Designing a minibinder against a cupin domain

The target is a cupin domain from Actinomycetes: MSAEHSHHIENPNSTTPPPQIEMIGSVPNARQIPDGAEAMTLLVTLPPGCEGAPPHRHSGPAYGYVIKGSMVFELEGEPARVLKAGETFWEPGGDVIHYQDGNALTDAESQFVVTMFCAPGQPMLIPVSAEELEERKDRRAPRA

The starting binder is: MTLLERIEEYLKGNPELGYNLLPDLMKGKGVTDEDIKEIEENIDKYDEVEKAWIRFIIRLLKQR

The predicted pose of the binder on its target:
């Protein structure tokens, strides 16, 4: 027995280490991709203090990741959050207003990547008028 | 159509006339000095949200 299994296990490790895998985001019920949508990926670099885009909508969902620095992320109906490098964010799109995507840092740049699923013939960012923002202001979560 | 006219249609939600504005900016199409001058001369007629969009678009164009 012991002699018959005397085969050597030299170094069982391969020459290539296995990947390290960490799930950093998961979105249950991610269902609102428009028919015929185009997937568009933007790399966004926010200079120090940049406020980002004005309030807008997306015709379909968006999923993003903060590469470095920090961004302010606010959707209608949810408190604004400060997302740090390594964190993900999800936007359902459709009727939901995206209020903030600016740099949380005043002294350094921040960067995020986002993939949007845009309905055919719709702009990436759909502006929201001042009149509509006023009509919808009570849906916005309280701001500190 | 001038750049300002395209921005106005974009803000009104007319995707056919304003749809290409942001993709054009990302492709580095540029903007003329005349376009910027027209926008700056007329900026005060817009509300604060429209101004925010116009300024956002101008800044994207100038970064190119």
């Amino acid at each position: 027995m012991s002699a018959e299994h005397s085969h050597h296990i030299e170094n069982p490790n391969s020459t290539t280490p296995p990947p390290q895998i960490e799930m950093i985001g998961s979105v249950p019920n991610a269902r609102q991709i428009p028919d015929g949508a185009e997937a568009m990926t933007l790399l966004v670099t926010l200079p120090p203090g940049c406020e980002g885009a004005p309030p807008h909508r997306h015709s379909g969902p968006a999923y993003g990741y903060v590469i470095k620095g920090s961004m302010v992320f606010e959707l209608e109906g949810e408190p604004a959050r400060v997302l740090k490098a390594g964190e993900t964010f999800w936007e359902p799109g459709g009727d939901v207003i995206h209020y903030q995507d600016g740099n949380a840092l005043t002294d350094a740049e921040s960067q995020f990547v986002v993939t949007m699923f845009c309905a055919p013939g719709q702009p990436m960012l759909i502006p929201v008028s001042a009149e509509e923002l006023e009509e919808r202001k009570d849906r916005r979560a309280p701001r500190a | 159509m001038t750049l300002l006219e395209r921005i106005e249609e974009y803000l009104k939600g007319n995707p056919e006339l304003g749809y290409n504005l942001l993709p054009d900016l990302m492709k580095g199409k540029g903007v003329t000095d005349e376009d910027i001058k027209e926008i700056e001369e007329n900026i005060d007629k817009y509300d604060e949200v429209e101004k925010a969009w116009i300024r956002f678009i101008i800044r994207l164009l100038k970064q190119r």

All structures and outcomes here are computed rather than measured, so read every effect on binding as a prediction.

Step 1. In which direction do the binder mutations Tyr19His and Leu22Val push binding?

Prediction: Nowhere; it stays about level. In the binder's second helix, His19 gives up the tyrosine's packing on target Gly121, Gln122 and Pro123, while position 22 shifts from target Leu125 to Met124. The tyrosine's contacts seem dispensable here. The starting binder remains the working design, the best so far and the base for the next step.

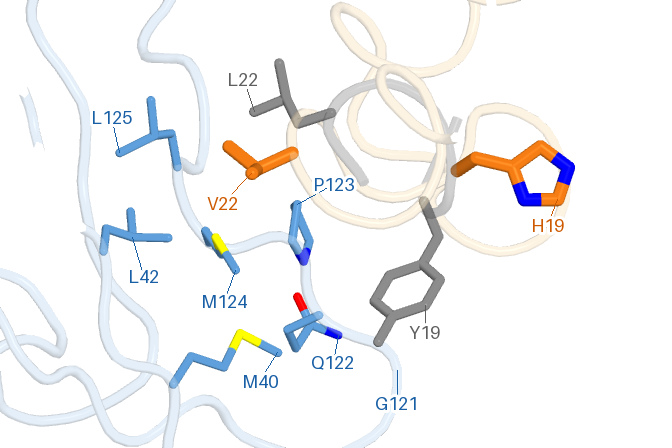
Tyr19His and Leu22Val near target Gly121 to Leu125, with old side chains gray, new ones orange and target residues blue. These views use one predicted model apiece and draw its polar contacts as dashes; the description keeps to bonds found in a majority of the models.

Step 2. Is the pair Tyr19Lys and Lys27Gln harmful or helpful?

Prediction: Neither, apparently, and it is not kept. Of the tyrosine's partners, Lys19 retains only target Gly121, and binder position 27 has no stable contact before or after. Again, this design tolerates losing the ring at 19.

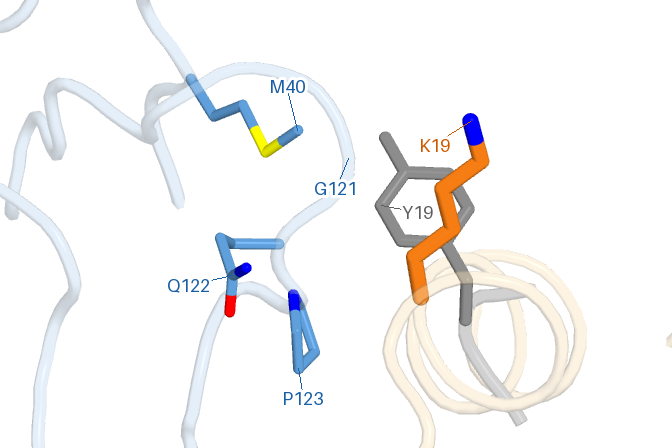
Tyr19Lys beside target Met40, Gly121, Gln122 and Pro123.

Step 3. How would you rate Leu22Met with Trp53Thr: helps, hurts, or neutral?

Prediction: Hurts badly, and both are discarded. In the working design, Trp53 of the fourth helix lies against target Pro54, His56, Leu125 and Pro127, and Leu22 also meets that leucine. The variant cannot be placed reliably on the target. Threonine is probably too small to bridge two target loops as the indole does, though the mutations are not tested separately.

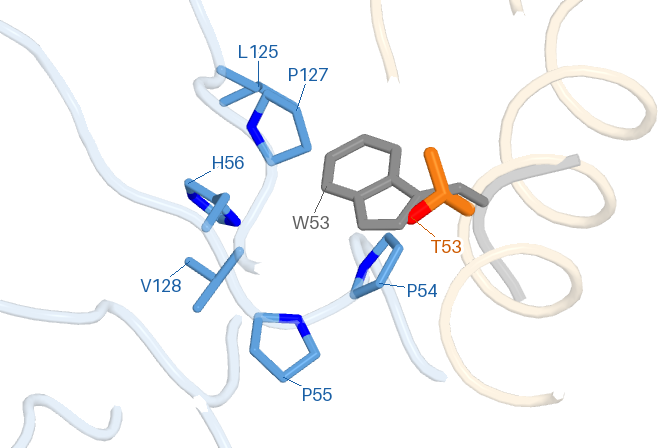
Trp53Thr among target Pro54, His56, Leu125 and Pro127.

Step 4. Is the version with Tyr10Phe, Leu11Phe, Pro23Arg and Asp47Glu a better binder than the working design?

Prediction: No, it is a much poorer one, and is dropped. In the first helix, Phe10 still meets target Pro127 but loses Pro123 and, lacking a hydroxyl, the hydrogen bond to the Leu125 backbone. Phe11 loses the leucine's contact with target Pro127, and Glu47 a faint one with Ala130. Arg23 gains a salt bridge to target Glu38, which does not rescue the combination.

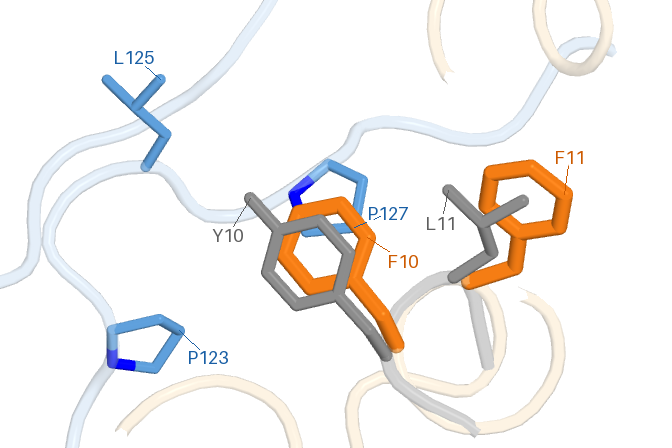
Tyr10Phe and Leu11Phe beside target Pro123, Leu125 and Pro127.

Step 5. Which way do Met26Phe and Phe56Tyr move binding?

Prediction: It stays put, as does the working design. Binder Met26 only grazes target Met124, whereas Phe26 rests on both Met124 and Leu42, with no evident benefit. Tyr56 preserves the packing on target Gly52, Ala53, Pro54 and Leu125, as suits a similar ring.

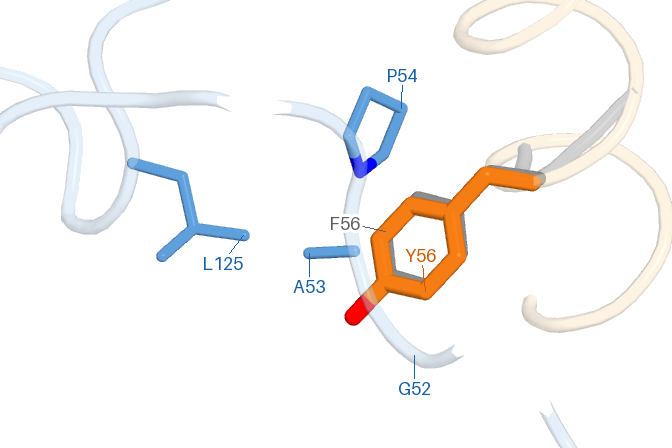
Phe56Tyr against target Gly52, Ala53, Pro54 and Leu125.

Step 6. Does Met26Phe help or harm when paired with Asp47Asn?

Prediction: Neither, it seems, so the pair is set aside. This time Phe26 finds no lasting contact, which casts doubt on its earlier packing. Asn47, in a binder loop, brushes target Ala130 as the aspartate does. Binder Tyr19 and Pro23 lose target Gly121 and Met124, respectively.

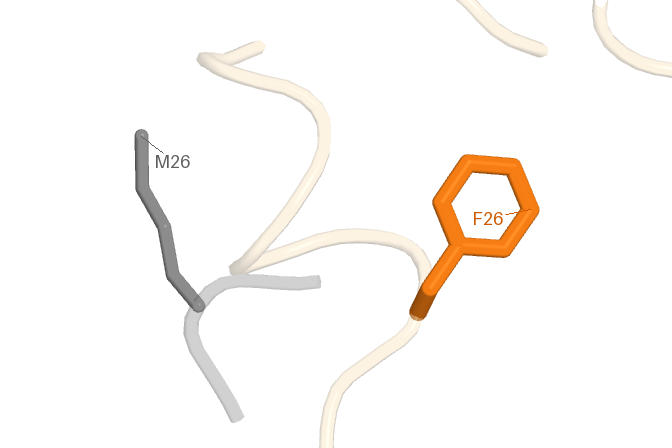
Met26Phe, with the old binder overlaid on the new pose and no target residue near enough to draw.

Step 7. Do Tyr10Ile and Pro23Val help, hurt, or make no difference?

Prediction: They hurt, and are not kept. Ile10 holds on to target Pro127 but loses Pro123 and the bond to the Leu125 backbone, which a hydrocarbon side chain cannot make. Val23 comes off target Met124, although binder Leu22 picks it up. The missing hydrogen bond, shared with step 4, is a plausible cause.

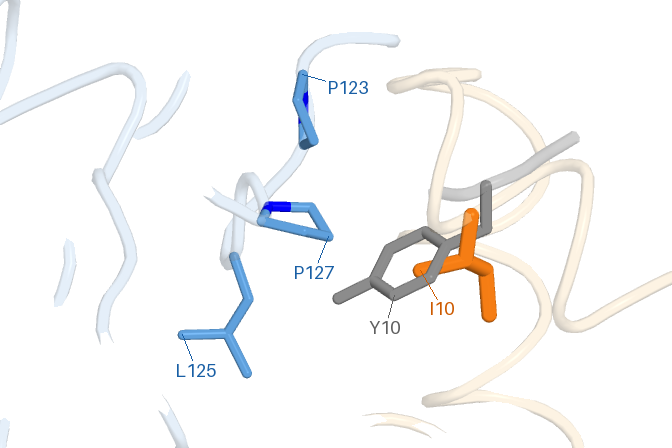
Tyr10Ile beside target Pro123, Leu125 and Pro127.

Step 8. Does the Leu11His and Tyr19Ile version bind better than the working design?

Prediction: No, far more poorly, and it is discarded. Where Leu11 sits against target Pro127, the more polar histidine merely skims Pro127, Val128 and Ser129. Ile19 keeps target Gly121 and Gln122 but not Pro123. Since earlier replacements at 19 are tolerated, suspicion falls on position 11, without proof.

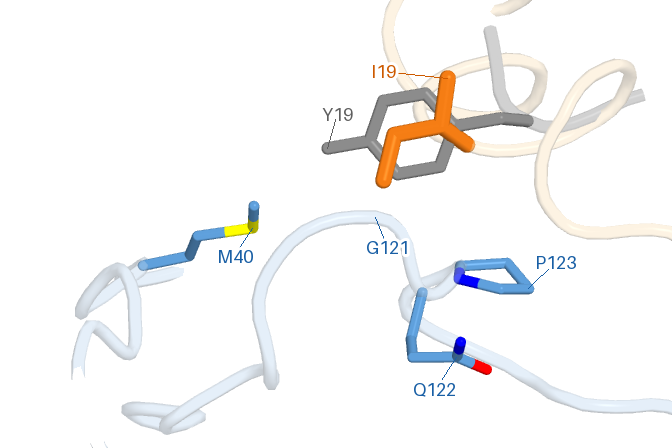
Tyr19Ile near target Met40, Gly121, Gln122 and Pro123.

Step 9. In which direction do Glu9Ala and Leu17Glu push binding?

Prediction: Upward, and both enter the working design. Neither position has a stable target contact before or after, so direct contacts do not explain the gain. Elsewhere, binder Tyr19 acquires a hydrogen bond to target Glu38, perhaps through a small shift in how the binder sits.

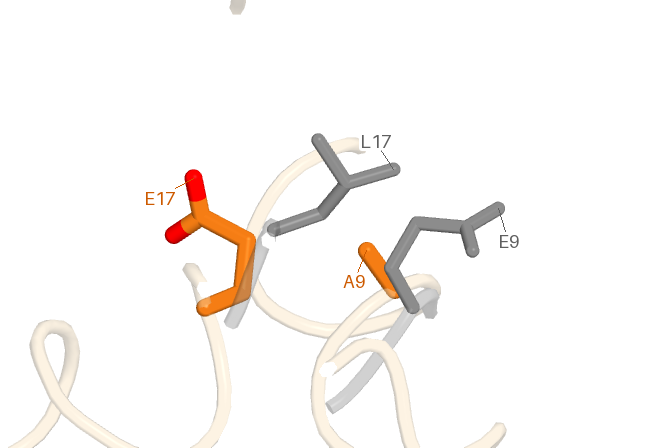
Glu9Ala and Leu17Glu, with no target residue close enough to show.

Step 10. Are Tyr19Ser and Asp47Ser together harmful or helpful?

Prediction: Harmful, apparently, so neither stays. Ser19 touches target Gly121 and Gln122 but loses the bond to Glu38, presumably because its hydroxyl cannot reach as far. Ser47 loses a light touch on target Ala130. Either mutation could contribute.

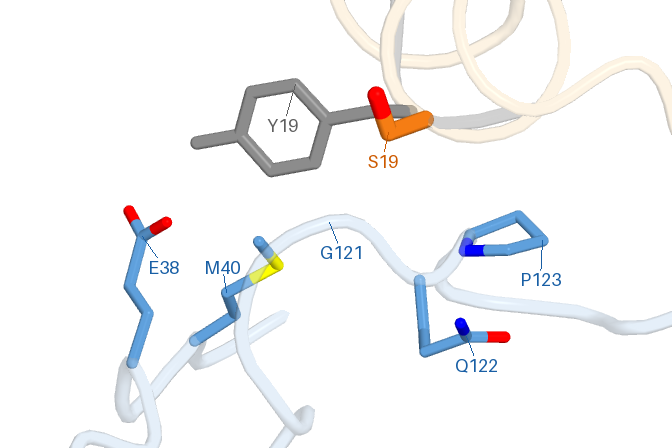
Tyr19Ser with target Glu38, Met40 and Gly121 to Pro123.

Step 11. How do Tyr10Val, Pro23Asp, Met26Ile and Trp53Val rate together: helpful, hurtful, or neutral?

Prediction: They hurt severely and are dropped. No trustworthy bound arrangement emerges. In the working design, Tyr10 and Trp53 both engage target Leu125 and Pro127, while binder Pro23 and Met26 cover target Met124. Shrinking both rings probably removes central packing, and Asp23 may also be repelled by target Glu38.

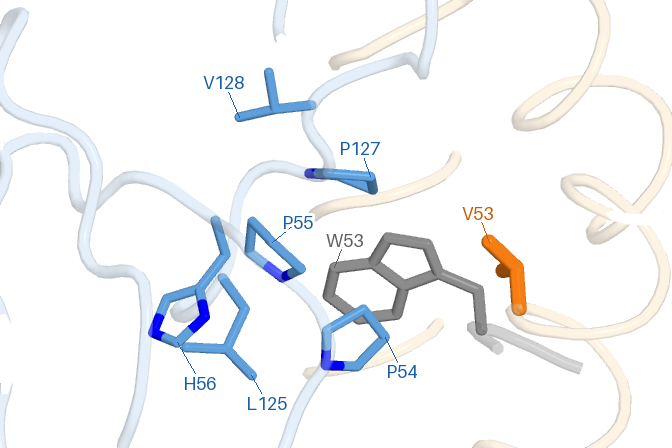
Trp53Val among target Pro54, His56, Leu125 and Pro127.

Step 12. Is a binder carrying Tyr10Trp, Glu17Leu, Lys37Glu and Ile39Leu better than the working design?

Prediction: No, they are on par, and the working design stands. Trp10 lies on target Pro123, Leu125 and Pro127 and retains the bond to the Leu125 backbone, its indole NH presumably replacing the hydroxyl as donor. Binder positions 17, 37 and 39 stay off the interface. Tyr19 loses its bond to target Glu38, so that bond appears not to be essential.

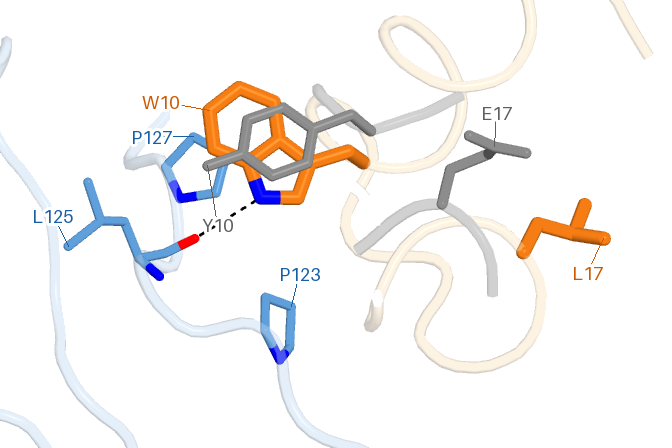
Tyr10Trp and Glu17Leu, shown with target Pro123, Leu125 and Pro127.

Step 13. Which way does binding go with Pro15Ala, Pro23Lys, Met26Phe and Val49Ala?

Prediction: Upward, and all four are carried forward. Lys23 keeps the proline's contact with target Met124 and adds Met40 and a salt bridge to Glu38, a good match for a long nonpolar stem with a positive tip. Phe26 covers target Leu42 and Met124, as Met26 does by this stage. Ala49 retains target Ala130 but not Leu133, and Ala15 only brushes the target's Gly121 to Pro123. The lysine is an attractive explanation, but its share is not isolated.

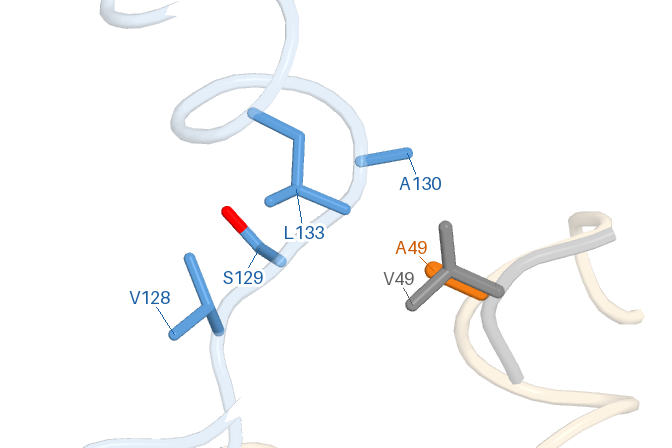
Val49Ala near target Val128, Ser129, Ala130 and Leu133.

Step 14. Is Tyr10Gln with Asp47Thr harmful or helpful?

Prediction: Very harmful, apparently, and neither is kept. Glutamine can donate hydrogen bonds, yet Gln10 loses the one to target Leu125, along with Pro123, keeping only Pro127. Binder Lys23 also slips off target Met40 and Met124, while Thr47 still grazes Ala130. Position 10 seems to need its donor held on a rigid ring.

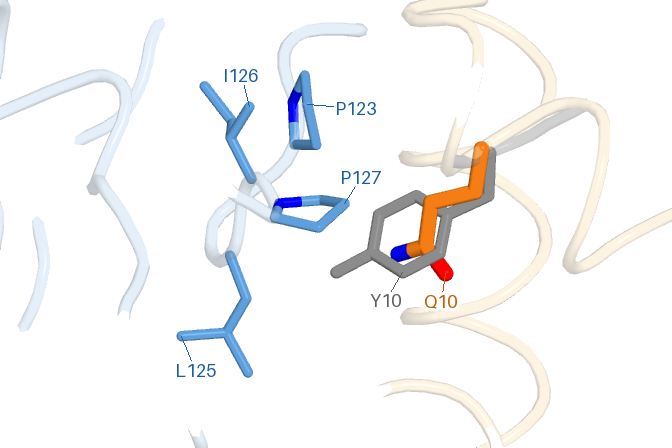
Tyr10Gln beside target Pro123, Leu125, Ile126 and Pro127.

Step 15. Does the set Leu11Phe, Ala15Ser, Tyr19Lys and Phe26Ser help, hurt, or leave binding alone?

Prediction: It hurts greatly and is discarded. Ser15 gains a hydrogen bond to target Gln122, and Lys19 a salt bridge to Glu38. However, Phe11 leaves target Pro127, Ser26 leaves target Leu42 and Met124, and binder Lys23 loses both target methionines. New polar links seem a poor exchange for this much nonpolar packing.

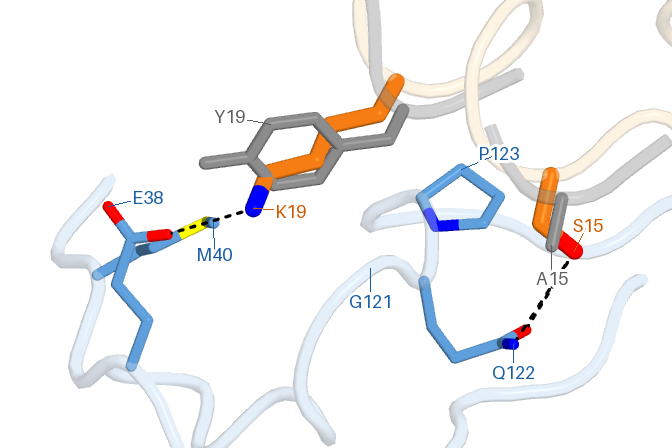
Tyr19Lys and Ala15Ser with target Glu38, Met40 and Gly121 to Pro123.

Step 16. Does the Ile39Leu and Phe56Trp version outdo the working design?

Prediction: Yes, it is the better binder and becomes the working design. Going into this step, Phe56 rests on target Gly52, Ala53 and Pro54; Trp56 trades the glycine for target Leu125. Binder position 39 remains out of contact, and Lys23 loses target Met124. The larger ring may span the two target loops better, though Ile39Leu could also contribute.

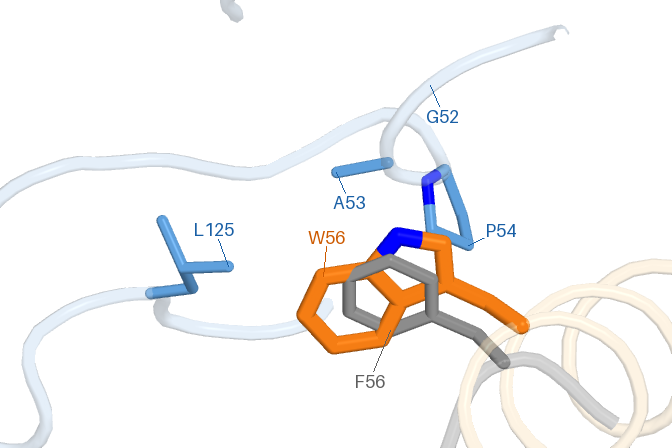
Phe56Trp against target Gly52, Ala53, Pro54 and Leu125.

Step 17. In which direction do Ala15Val, Tyr19Phe, Leu22Pro and Asp47Leu push binding?

Prediction: Sharply downward, so none is adopted. Phe19 loses the tyrosine's bond to target Glu38 and all its packing, and Pro22 exchanges target Leu125 for Leu42. New contacts appear, including Val15 on target Gln122 and a backbone hydrogen bond between binder Leu21 and target Met124. Proline lacks the backbone NH that a helix relies on, so these may reflect a distorted second helix.

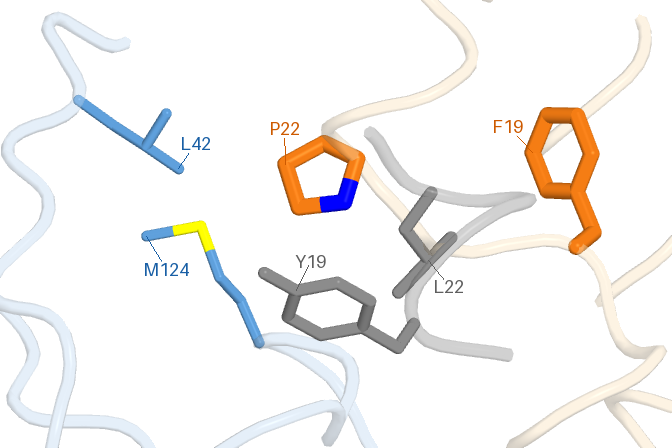
Tyr19Phe and Leu22Pro near target Leu42 and Met124, with the old binder overlaid on the new pose.

Step 18. Are Ala52Val and Trp56Asn helpful or harmful?

Prediction: Strongly harmful, it appears, and both are dropped. In the working design, Ala52 and Trp56 share target Pro54, and the tryptophan also covers target Ala53 and Leu125. The variant has no dependable placement. A small polar asparagine probably suits this nonpolar patch poorly, and valine may crowd the proline.

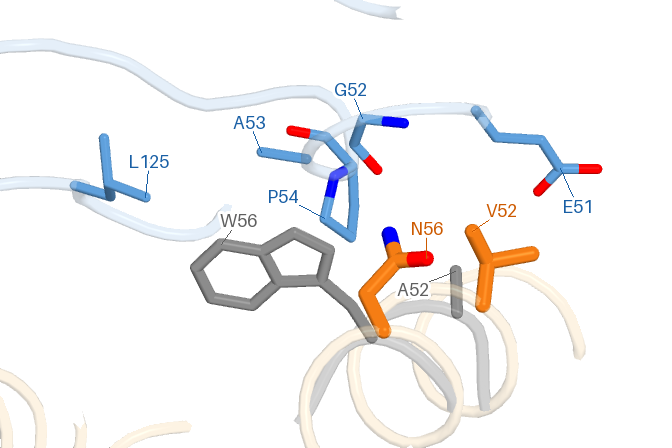
Trp56Asn and Ala52Val near target Glu51 to Pro54 and Leu125, with the variant overlaid on the earlier design's pose.

Step 19. How would you rate Ala15Gly with Arg64Gln: helps, hurts, or neutral?

Prediction: Neutral, so the working design is unchanged. Gly15 skims target Gly121 to Pro123 as alanine does, and binder position 64 has no lasting contact either way. Target Gly121 gains a backbone hydrogen bond with binder Glu16 but loses its packing with Tyr19.

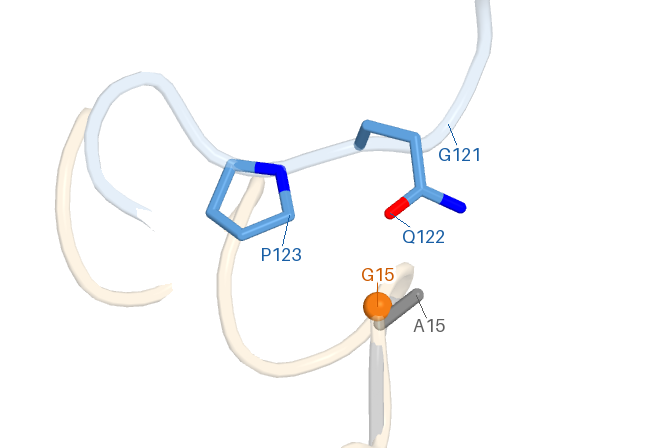
Ala15Gly beside target Gly121, Gln122 and Pro123.

The best design overall comes from step 16 and carries Glu9Ala, Pro15Ala, Leu17Glu, Pro23Lys, Met26Phe, Ile39Leu, Val49Ala and Phe56Trp. It is predicted to bind far better than the start, with a confidently modeled interface.

Its sequence is: MTLLERIEAYLKGNAEEGYNLLKDLFKGKGVTDEDIKELEENIDKYDEAEKAWIRWIIRLLKQR

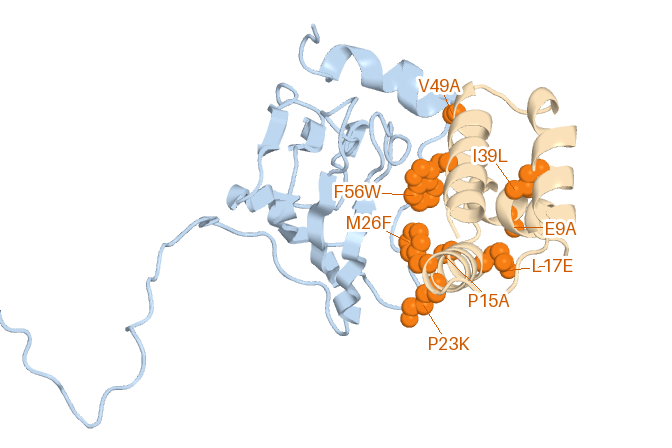
The whole final complex, with the target pale blue, the binder pale orange and side chains that differ from the start as orange spheres.

The predictions favor a binder that lays large aromatic rings across the target's proline-rich loops, Gly52 to His56 and Gly121 to Pro127. Binder position 53 does best with tryptophan, and 56 with a ring, tryptophan in the best design. Position 10 favors tyrosine or tryptophan, which both pack and hydrogen bond to the backbone of target Leu125. In support, binder Leu11 covers target Pro127 and Ala52 fits against target Pro54.

Along the binder's second helix, the favored arrangement has Tyr19 and Lys23 meeting target Glu38 and Met40, and nonpolar Leu22 and Phe26 around target Met124. Binder Arg59 adds a modeled salt bridge to target Glu51, though no step tests it.

The predictions argue against small side chains at binder positions 53 and 56, losing either the ring or the donor at 10, phenylalanine or histidine at 11, proline at 22, and trading nonpolar packing for polar contacts. Because every step combines mutations, each of these preferences remains an inference.